Substitutions in a minibinder against bacterial translation initiation factor IF-3

Target, translation initiation factor IF-3: MHELNEDIHDKEIRLIGSDGEQMGIVSSEEALKIADAQGLDLVKISPQANPPVCKLMNYGKFRFEQSKREKEARKNQRVVEVKEIRMSPGIDIGDFNTKLKNAQKFIADGNRVKVSVRFRGREMAHTDIGRALLDKFAEQCAETASLDKGAKLEGRMMSIFLSPKTGK

Starting minibinder: EEYMSREELEMMAFLLMYLLREMLRSGKLSPEERREIRRRIRALRRALREGRITYYDVERAMFFFR

Here is the predicted structure of the unmutated complex.
Amino acid sequence: MHELNEDIHDKEIRLIGSDGEQMGIVSSEEALKIADAQGLDLVKISPQANPPVCKLMNYGKFRFEQSKREKEARKNQRVVEVKEIRMSPGIDIGDFNTKLKNAQKFIADGNRVKVSVRFRGREMAHTDIGRALLDKFAEQCAETASLDKGAKLEGRMMSIFLSPKTGK
Amino acid sequence: EEYMSREELEMMAFLLMYLLREMLRSGKLSPEERREIRRRIRALRRALREGRITYYDVERAMFFFR
């Protein structure tokens, strides 16, 4: 939120008119009188300048239009999240296919997907099984997703990351 | 969403500040009306600055446009 009107206490400021006209260096008190006479706000747009730069404008209009543009930009952008899908090394084919279908849906929605295999106890002796599962998972998503990071074991978790392909 | 979101309330508050300021420029207001409108603009700005904008703040400002 900008400093406005009575919040501006600088002895001198550089004043810019509502249409961009440079009005020179004036006191903040004089600038406020000018703003009031024109029915506008005095807005400090460059607080770091010396002297600070202030502009005459309808601040409510400025902020409303800014918020509207930001909302429209956000609506036109997909939310990019990392969705996580976990498997055990002993996952059956039905469960595997269900998780694959979910991952493909997440990818189609524009999300990056972390696919992981968690090993318990004696399963740590067979991490090659987890690697094979993750390789098959990545292969089955290859048409719509690229593999960002190959299978990596960290502690008891082996993971890959799949990202949507550009231009889909 | 059962309520207006904070973002929606803020957007409406900025719109109301805009329109209230335009009313001040019209020259059709009594001194009493001008004072009340300025007070409302300041209240909206304070609520926005403090992150405490509510539907009550917006509703009071909308009174001027009925």
């Amino acid at each position: 939120m900008h400093e406005l009107n009575e919040d501006i206490h600088d002895k001198e400021i550089r004043l810019i008119g509502s249409d961009g006209e440079q009005m020179g260096i004036v006191s903040s008190e004089e600038a406020l009188k000018i703003a009031d006479a024109q029915g506008l706000d005095l807005v400090k747009i460059s607080p770091q300048a010396n002297p600070p730069v202030c502009k005459l404008m309808n601040y409510g209009k400025f902020r409303f239009e800014q918020s509207k543009r930001e909302k429209e930009a956000r609506k036109n952008q997909r939310v990019v999240e990392v969705k996580e899908i976990r498997m055990s090394p002993g996952i059956d084919i039905g469960d595997f296919n269900t998780k694959l279908k979910n991952a493909q849906k997440f990818i189609a929605d524009g999300n990056r997907v972390k696919v992981s295999v968690r090993f318990r106890g004696r399963e740590m002796a067979h991490t090659d099984i987890g690697r094979a599962l993750l390789d098959k998972f990545a292969e089955q998503c290859a048409e719509t997703a690229s593999l960002d990071k190959g299978a990596k074991l960290e502690g008891r978790m082996m993971s890959i990351f799949l990202s949507p392909k550009t231009g889909k | 969403e059962e309520y207006m979101s904070r973002e929606e309330l803020e957007m409406m508050a900025f719109l109301l500040m805009y329109l209230l300021r335009e009313m001040l420029r019209s020259g059709k207001l009594s001194p009493e009306e001008r004072r009340e409108i300025r007070r409302r603009i300041r209240a909206l700005r304070r609520a926005l600055r403090e992150g405490r904008i509510t539907y009550y703040d917006v509703e009071r400002a909308m009174f001027f446009f009925r």

All structures and binding effects here are computed estimates, and only experiments could confirm them.

1. The first candidate had alanine in place of the binder's Tyr18, in helix 1. Predicted affinity was lower than for the starting design. The substitution cut a large aromatic side chain down to a methyl group, but neither sequence could be placed reliably on the target, so no particular contact explained the drop.

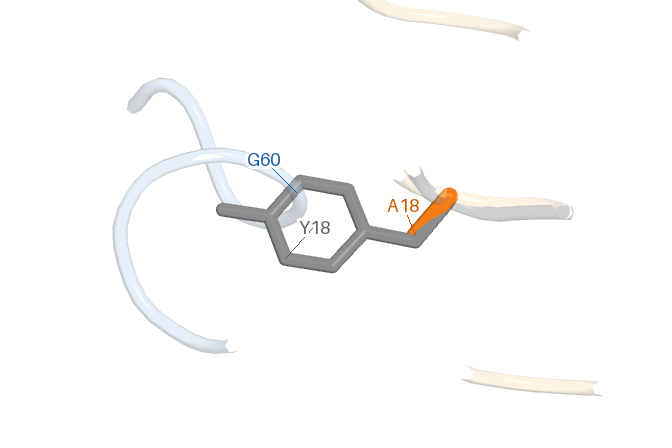
Alanine in place of Tyr18 near target Gly60, with the old binder overlaid on the new pose, the old side chain gray, the new one orange and the target blue. Dashes in these pictures mark polar contacts in a single prediction; the text counts only contacts that most of the models share.

2. Lysine in place of Leu48, in the binder's helix 2, gave lower predicted affinity. A hydrophobic side chain had become a charged one, which can cost a helical bundle some internal packing. With no dependable pose before or after, that remained a guess.

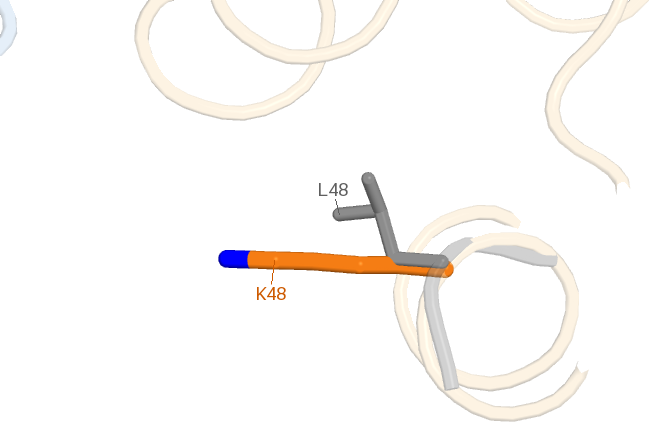
Lysine in place of Leu48, with the old binder overlaid on the new pose and no target residue near enough to draw.

3. This candidate combined glutamate in place of Tyr18 with tyrosine in place of Arg45, in helix 2. Its predicted affinity fell below that of the starting design. The pair made the binder more negative and moved an aromatic ring from one helix to the other. The binding mode stayed uncertain, and the two effects could not be separated.

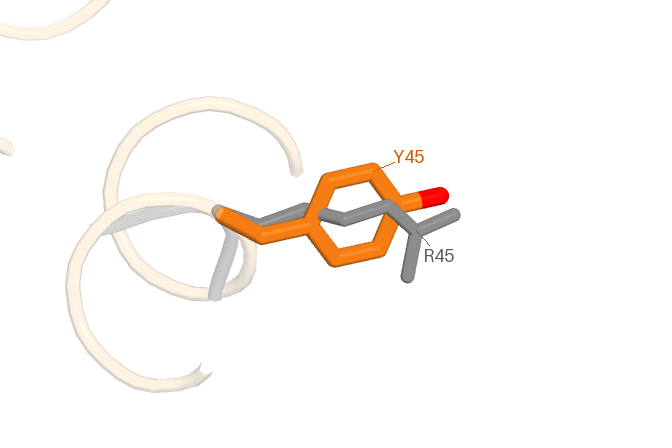
Tyrosine in place of Arg45, with the old binder superimposed on the new pose and no target residue within drawing range.

4. With glutamine in place of Glu8 and serine in place of Glu22, predicted affinity was lower. Both substitutions removed a negative charge from the binder's helix 1, but there was no trustworthy interface in which to trace the consequences.

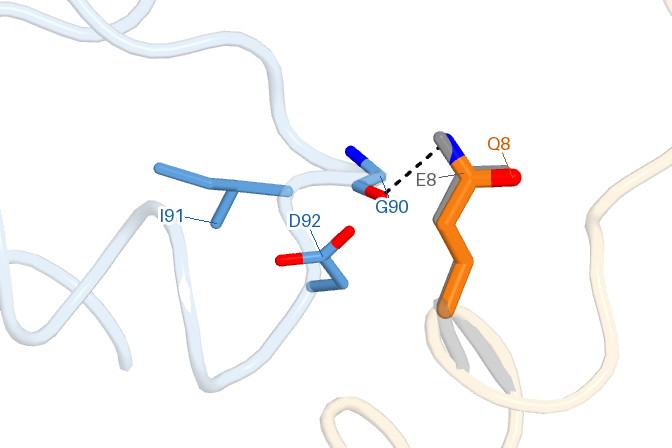
Glutamine in place of Glu8 near target Gly90, Ile91 and Asp92, with the old binder overlaid on the new pose.

5. Tyrosine in place of Leu15 was paired with alanine in place of Tyr18, and predicted affinity came out lower. In effect, the aromatic ring had moved about one turn along helix 1. The candidate found no well-defined position on the target, so contacts offered no explanation.

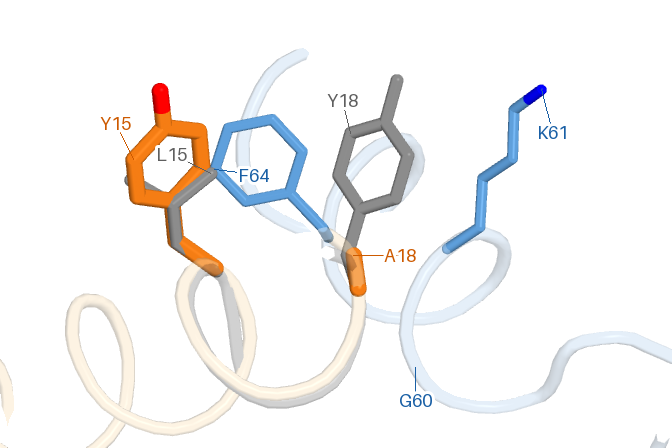
Tyrosine in place of Leu15 and alanine in place of Tyr18 near target Gly60, Lys61 and Phe64, with the old binder overlaid on the new pose.

6. Glutamine in place of Tyr18, on its own, lowered predicted affinity. Glutamine kept some length and the ability to form hydrogen bonds, but lacked the flat ring. The pose was again unresolved, and the starting design remained the running best.

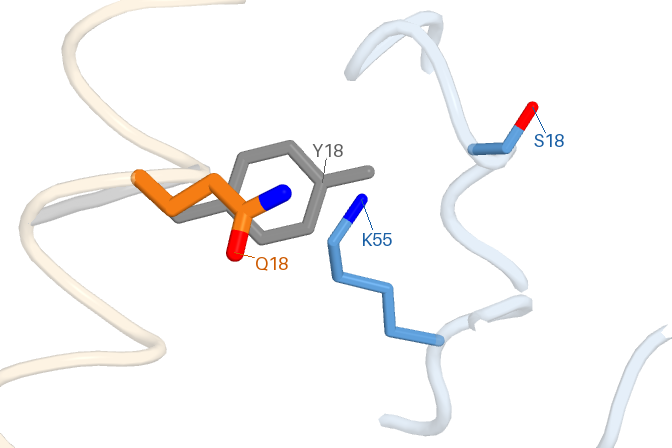
Glutamine in place of Tyr18 near target Ser18 and Lys55, with the old binder superimposed on the new pose.

7. The next candidate had lysine in place of Leu15. Predicted affinity was higher, and it became the running best. Where the leucine version had no settled pose, this one docked with Lys15 against the target's Phe64. Lysine can lay its hydrocarbon stem along an aromatic ring while leaving its charged tip in water, which may have suited this spot better than an entirely greasy side chain.

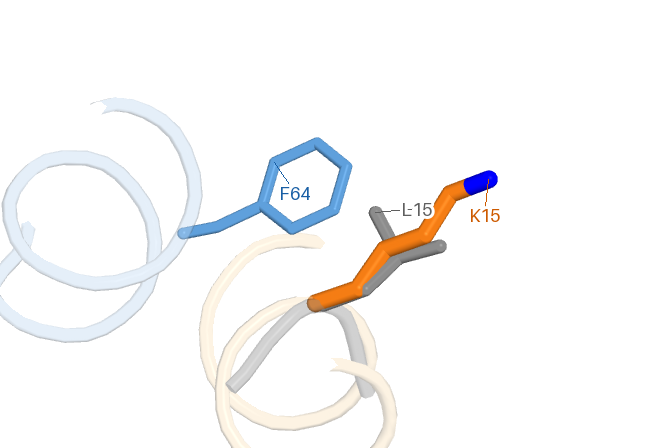
Lysine in place of Leu15, beside target Phe64.

8. Glutamine in place of Glu22, together with glutamate in place of Arg38, made predicted affinity much lower than for the running best. The binder's Glu22 had only grazed target Asn58, whereas its Arg38, in helix 2, had formed a salt bridge with target Asp36. The candidate no longer docked reliably. Setting one acid opposite another seemed the likelier cause, although neither substitution was tested alone.

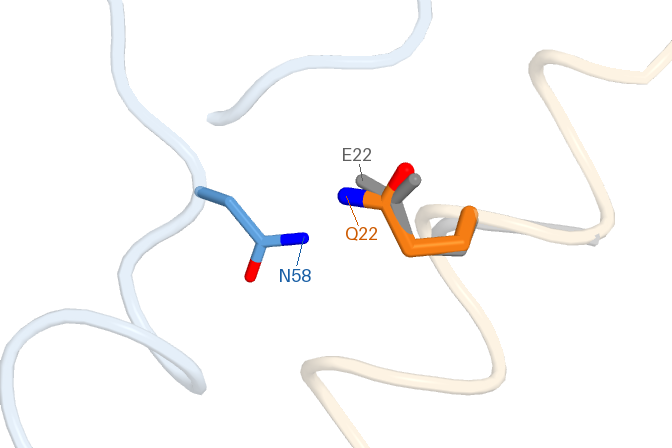
Glutamine in place of Glu22 near target Asn58, with the variant overlaid on the earlier design's pose.

9. For tyrosine in place of Lys15 plus glycine in place of Arg38, predicted affinity dropped sharply. Lys15 had rested on the target's Phe64 and Arg38 had paired with the target's Asp36; afterward there was no dependable pose. Glycine cannot form that salt bridge and tends to weaken a helix, while tyrosine may have fitted poorly beside Phe64. Either or both could have been responsible.

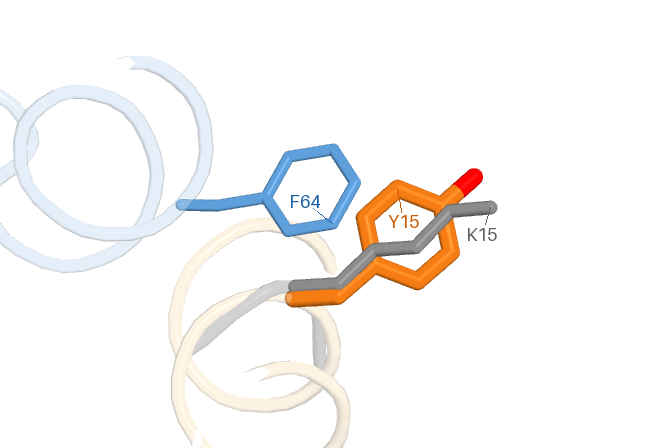
Tyrosine in place of Lys15, beside target Phe64.

10. Alanine in place of Tyr18 was tried again, now with Lys15 present, and predicted affinity was far lower. In the running best, Tyr18 had packed against target Asn58, Gly60 and Lys61, and its backbone had made a hydrogen bond to Asn58. The alanine candidate lost its defined pose. Glycine leaves an open patch on a helix surface that a broad ring can cover, so the missing packing was a plausible explanation, and one consistent with the earlier replacements at this position.

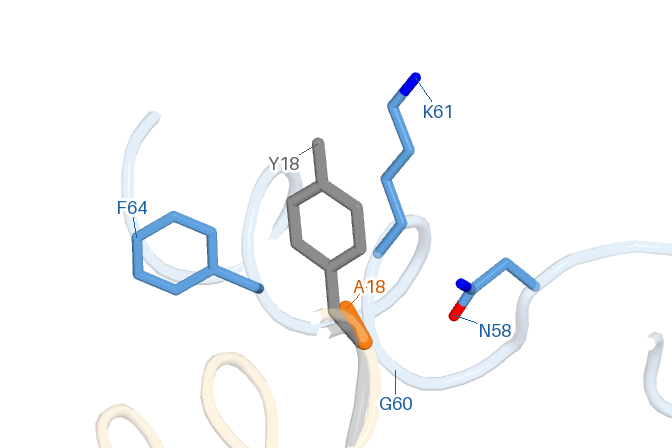
Alanine in place of Tyr18 near target Asn58, Gly60, Lys61 and Phe64, with the variant overlaid on the earlier design's pose.

11. This candidate carried isoleucine in place of Met11 and tyrosine in place of Arg45. Predicted affinity was much higher, making it the running best. Ile11 kept methionine's packing on target Phe64 and Ser67 but no longer reached Lys68. Arg45 had touched target Leu4 and formed a salt bridge with target Glu6; Tyr45 instead packed on Met1 and Leu4 and hydrogen-bonded to the backbone of His2 and Leu4. The binder's Arg42 took over the bridge to Glu6, and its Arg49 gained contact with Met1. Packing was lost between binder Tyr18 and target Asn58, and between binder Arg21 and target Asp41. A closer grip on the target's N-terminal loop could explain the gain, but Ile11 may have contributed. Tyr45 had also appeared in candidate 3, with Glu18 and without Lys15, so it was evidently no guarantee by itself.

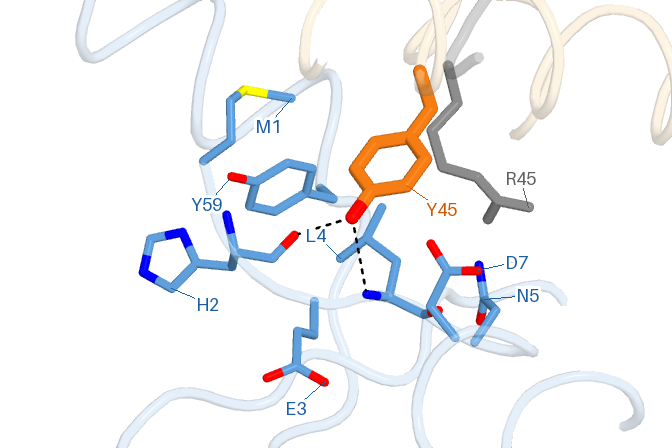
Tyrosine in place of Arg45, among target Met1, His2, Glu3, Leu4, Asn5, Asp7 and Tyr59.

12. Glutamine in place of Arg25, in helix 1, left predicted affinity about the same. Like arginine, it hydrogen-bonded to the backbone of target Gln38 and packed on Gly39, which suggested that a hydrogen-bond donor mattered more here than a charge. Elsewhere, the binder's Tyr18 gained packing on target Phe64 and its Arg21 bonded to the backbone of target Leu40, while its Glu22 lost a hydrogen bond to target Asn58. The running best kept Arg25.

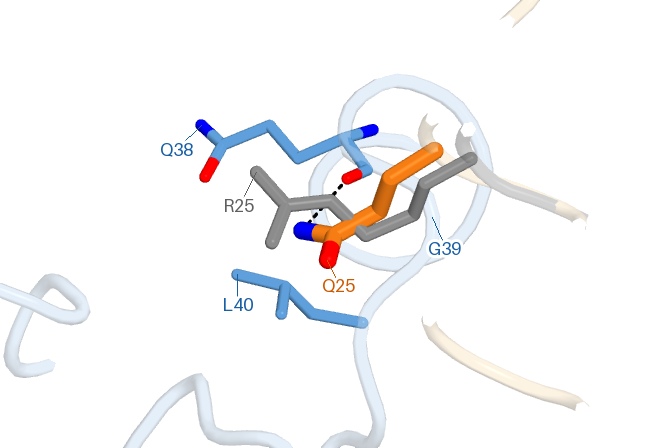
Glutamine in place of Arg25, beside target Gln38, Gly39 and Leu40.

13. Four substitutions came together: histidine in place of Ile11, glutamine in place of Tyr18, and tyrosine in place of both Arg21 and Arg46. Predicted affinity was much lower. The binder's Ile11 had packed on target Phe64 and Ser67, and its Tyr18 on Gly60 and Lys61. Arg21 had lain along target Gly39, Leu40 and Asn58 while bridging to Asp41, and Arg46 had bridged to target Asp7. No reliable pose survived. Tyrosine could not replace either ionic pairing, but too much had changed to blame one position.

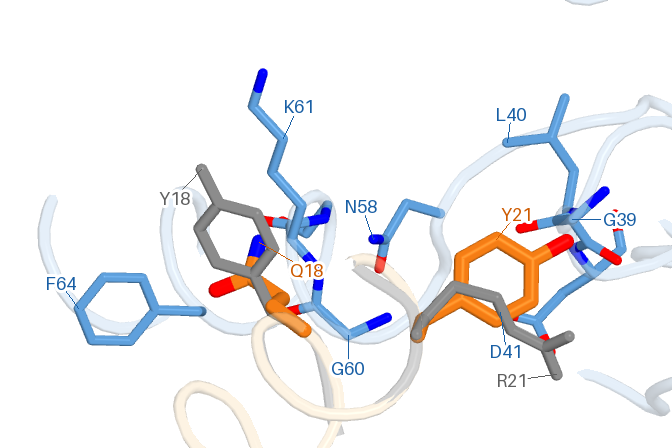
Tyrosine in place of Arg21 and glutamine in place of Tyr18, overlaid on the earlier design's pose near target residues including Asp41, Asn58, Gly60 and Lys61.

14. Another candidate had arginine in place of Ile11, glycine in place of Phe14, isoleucine in place of Arg38 and lysine in place of Arg42. The result was far lower predicted affinity. The binder's Phe14 had packed against target Met1, Arg63 and Phe64, with Ile11 also on Phe64, while Arg38 and Arg42 had paired with target Asp36 and Glu6. The pose became uncertain. Stripping away the phenyl ring, adding a positive charge near a basic target helix and removing the partner of Asp36 were all plausible causes; lysine at 42 at least preserved the charge.

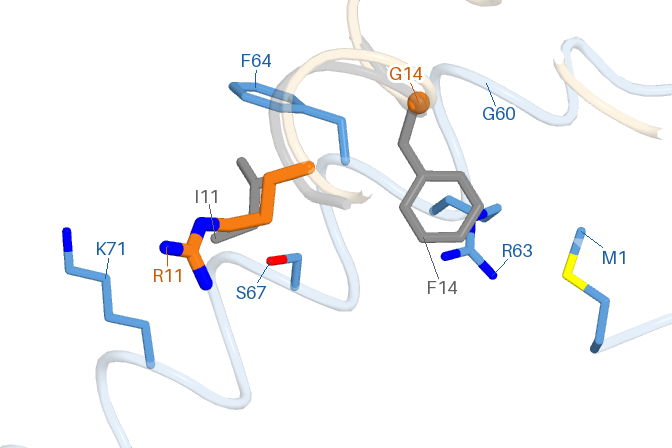
Glycine in place of Phe14 and arginine in place of Ile11, near target Met1, Gly60, Arg63, Phe64, Ser67 and Lys71.

15. With glycine in place of Glu2, aspartate in place of Glu8, lysine in place of Arg35 and valine in place of Phe65, predicted affinity was higher. This became the running best, with all four carried forward. None of the original residues had made a persistent target contact, and among the new ones only Asp8 did, forming a salt bridge with target Lys71. The shorter acid may have held its charge in a better place, although indirect effects from the two loop substitutions or from Lys35 in helix 2 could not be excluded.

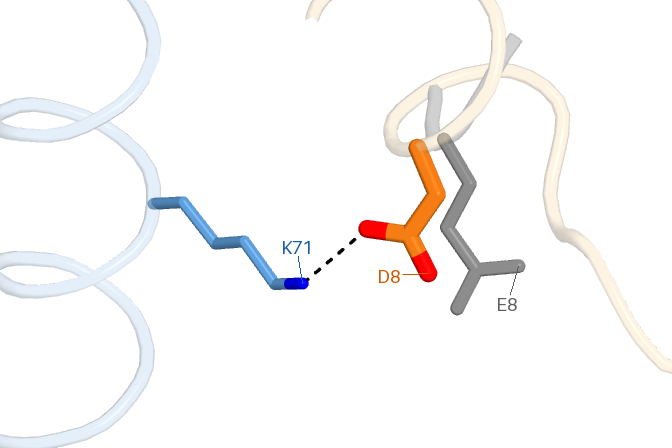
Aspartate in place of Glu8, beside target Lys71.

16. This candidate combined glutamine in place of Arg25, valine in place of Ile37, lysine in place of Arg49 and arginine in place of Phe63. Predicted affinity barely moved, and the running best stood. Gln25 kept the hydrogen bond to the backbone of target Gln38 and the packing on Gly39, but lost touch with Leu40. Lys49 reproduced arginine's packing on target Met1 and its salt bridge to Asp7. Binder positions 37 and 63 had no lasting target contact before or after, and the shifts at binder Tyr18, Arg21 and Glu22 repeated those of candidate 12.

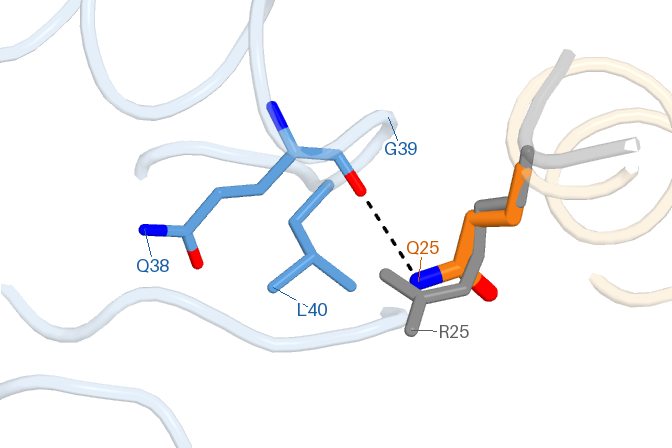
Glutamine in place of Arg25, with target Gln38, Gly39 and Leu40.

17. Leucine in place of Arg49, in helix 2, gave essentially unchanged predicted affinity. Leucine still packed on target Met1 but could not make the salt bridge to target Asp7. That bridge therefore seemed dispensable, perhaps because the binder's Arg42 could also pair with Asp7. The substitution was not carried forward.

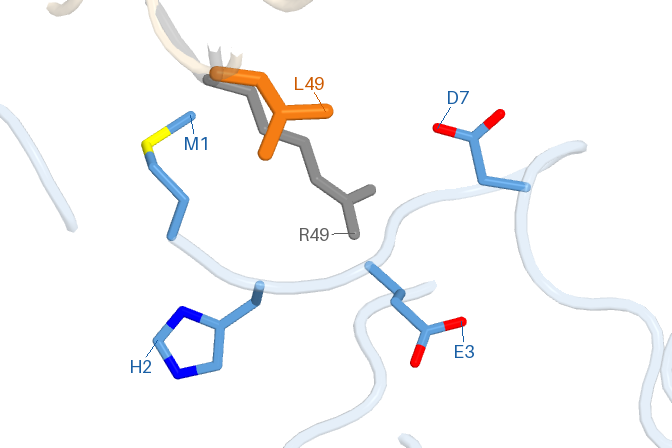
Leucine in place of Arg49, near target Met1, His2, Glu3 and Asp7.

18. With glutamate in place of Tyr18, predicted affinity was much lower. Tyr18 had covered target Gly60 and Lys61 and made its backbone hydrogen bond to Asn58, whereas the glutamate candidate could not be placed with confidence. Having Lys61 nearby did not rescue an acid here. Together with the alanine and glutamine results, this pointed to a need for the ring's broad packing surface.

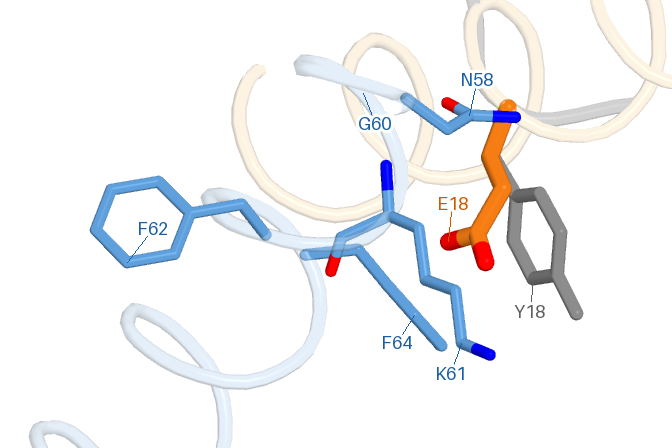
Glutamate in place of Tyr18 near target Asn58, Gly60, Lys61, Phe62 and Phe64, with the variant overlaid on the earlier design's pose.

The best design overall was candidate 15, with a well-defined modelled interface and far higher predicted affinity than the start. It carried Lys15 from candidate 7, Ile11 and Tyr45 from candidate 11, and its own Gly2, Asp8, Lys35 and Val65.

Final minibinder: EGYMSREDLEIMAFKLMYLLREMLRSGKLSPEERKEIRRRIRALYRALREGRITYYDVERAMFFVR

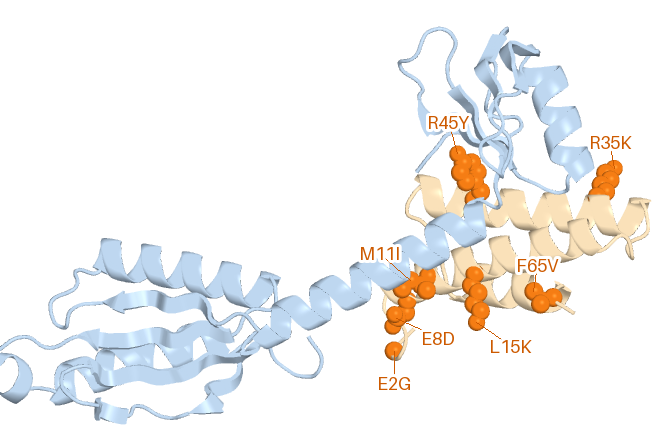
The whole final complex, with the target pale blue, the binder pale orange and the side chains that differ from the start as orange spheres.

Against this target, the predictions favored a binder whose helix 1 packed along the stretch from Gly60 to Lys71. The clearest preferences were binder Tyr18 over target Gly60 and Lys61, and lysine rather than leucine at binder position 15, against target Phe64. The binder's hydrophobic Ile11 and aromatic Phe14 also met Phe64, and its Met17 lay on Gly60. On helix 2, the favored design used Tyr45 to pack against the target's N-terminal loop and bond to its backbone.

Around that core, the predictions favored complementary charges, though these were not established one by one. Binder Glu7 and Asp8 faced target Arg74 and Lys71, binder Arg21 and Arg38 faced target Asp41 and Asp36, and binder Arg42 faced target Glu6 and Asp7. There was more freedom at binder position 25, where arginine or glutamine could bond to the target backbone, and at 49, where arginine, lysine or leucine could pack on target Met1.

The change the predictions most clearly disfavored was replacing Tyr18 with a small, polar or acidic residue. Removing Phe14, Arg21 or Arg38, or putting histidine or arginine at position 11, also looked best avoided, although that evidence came only from combined substitutions.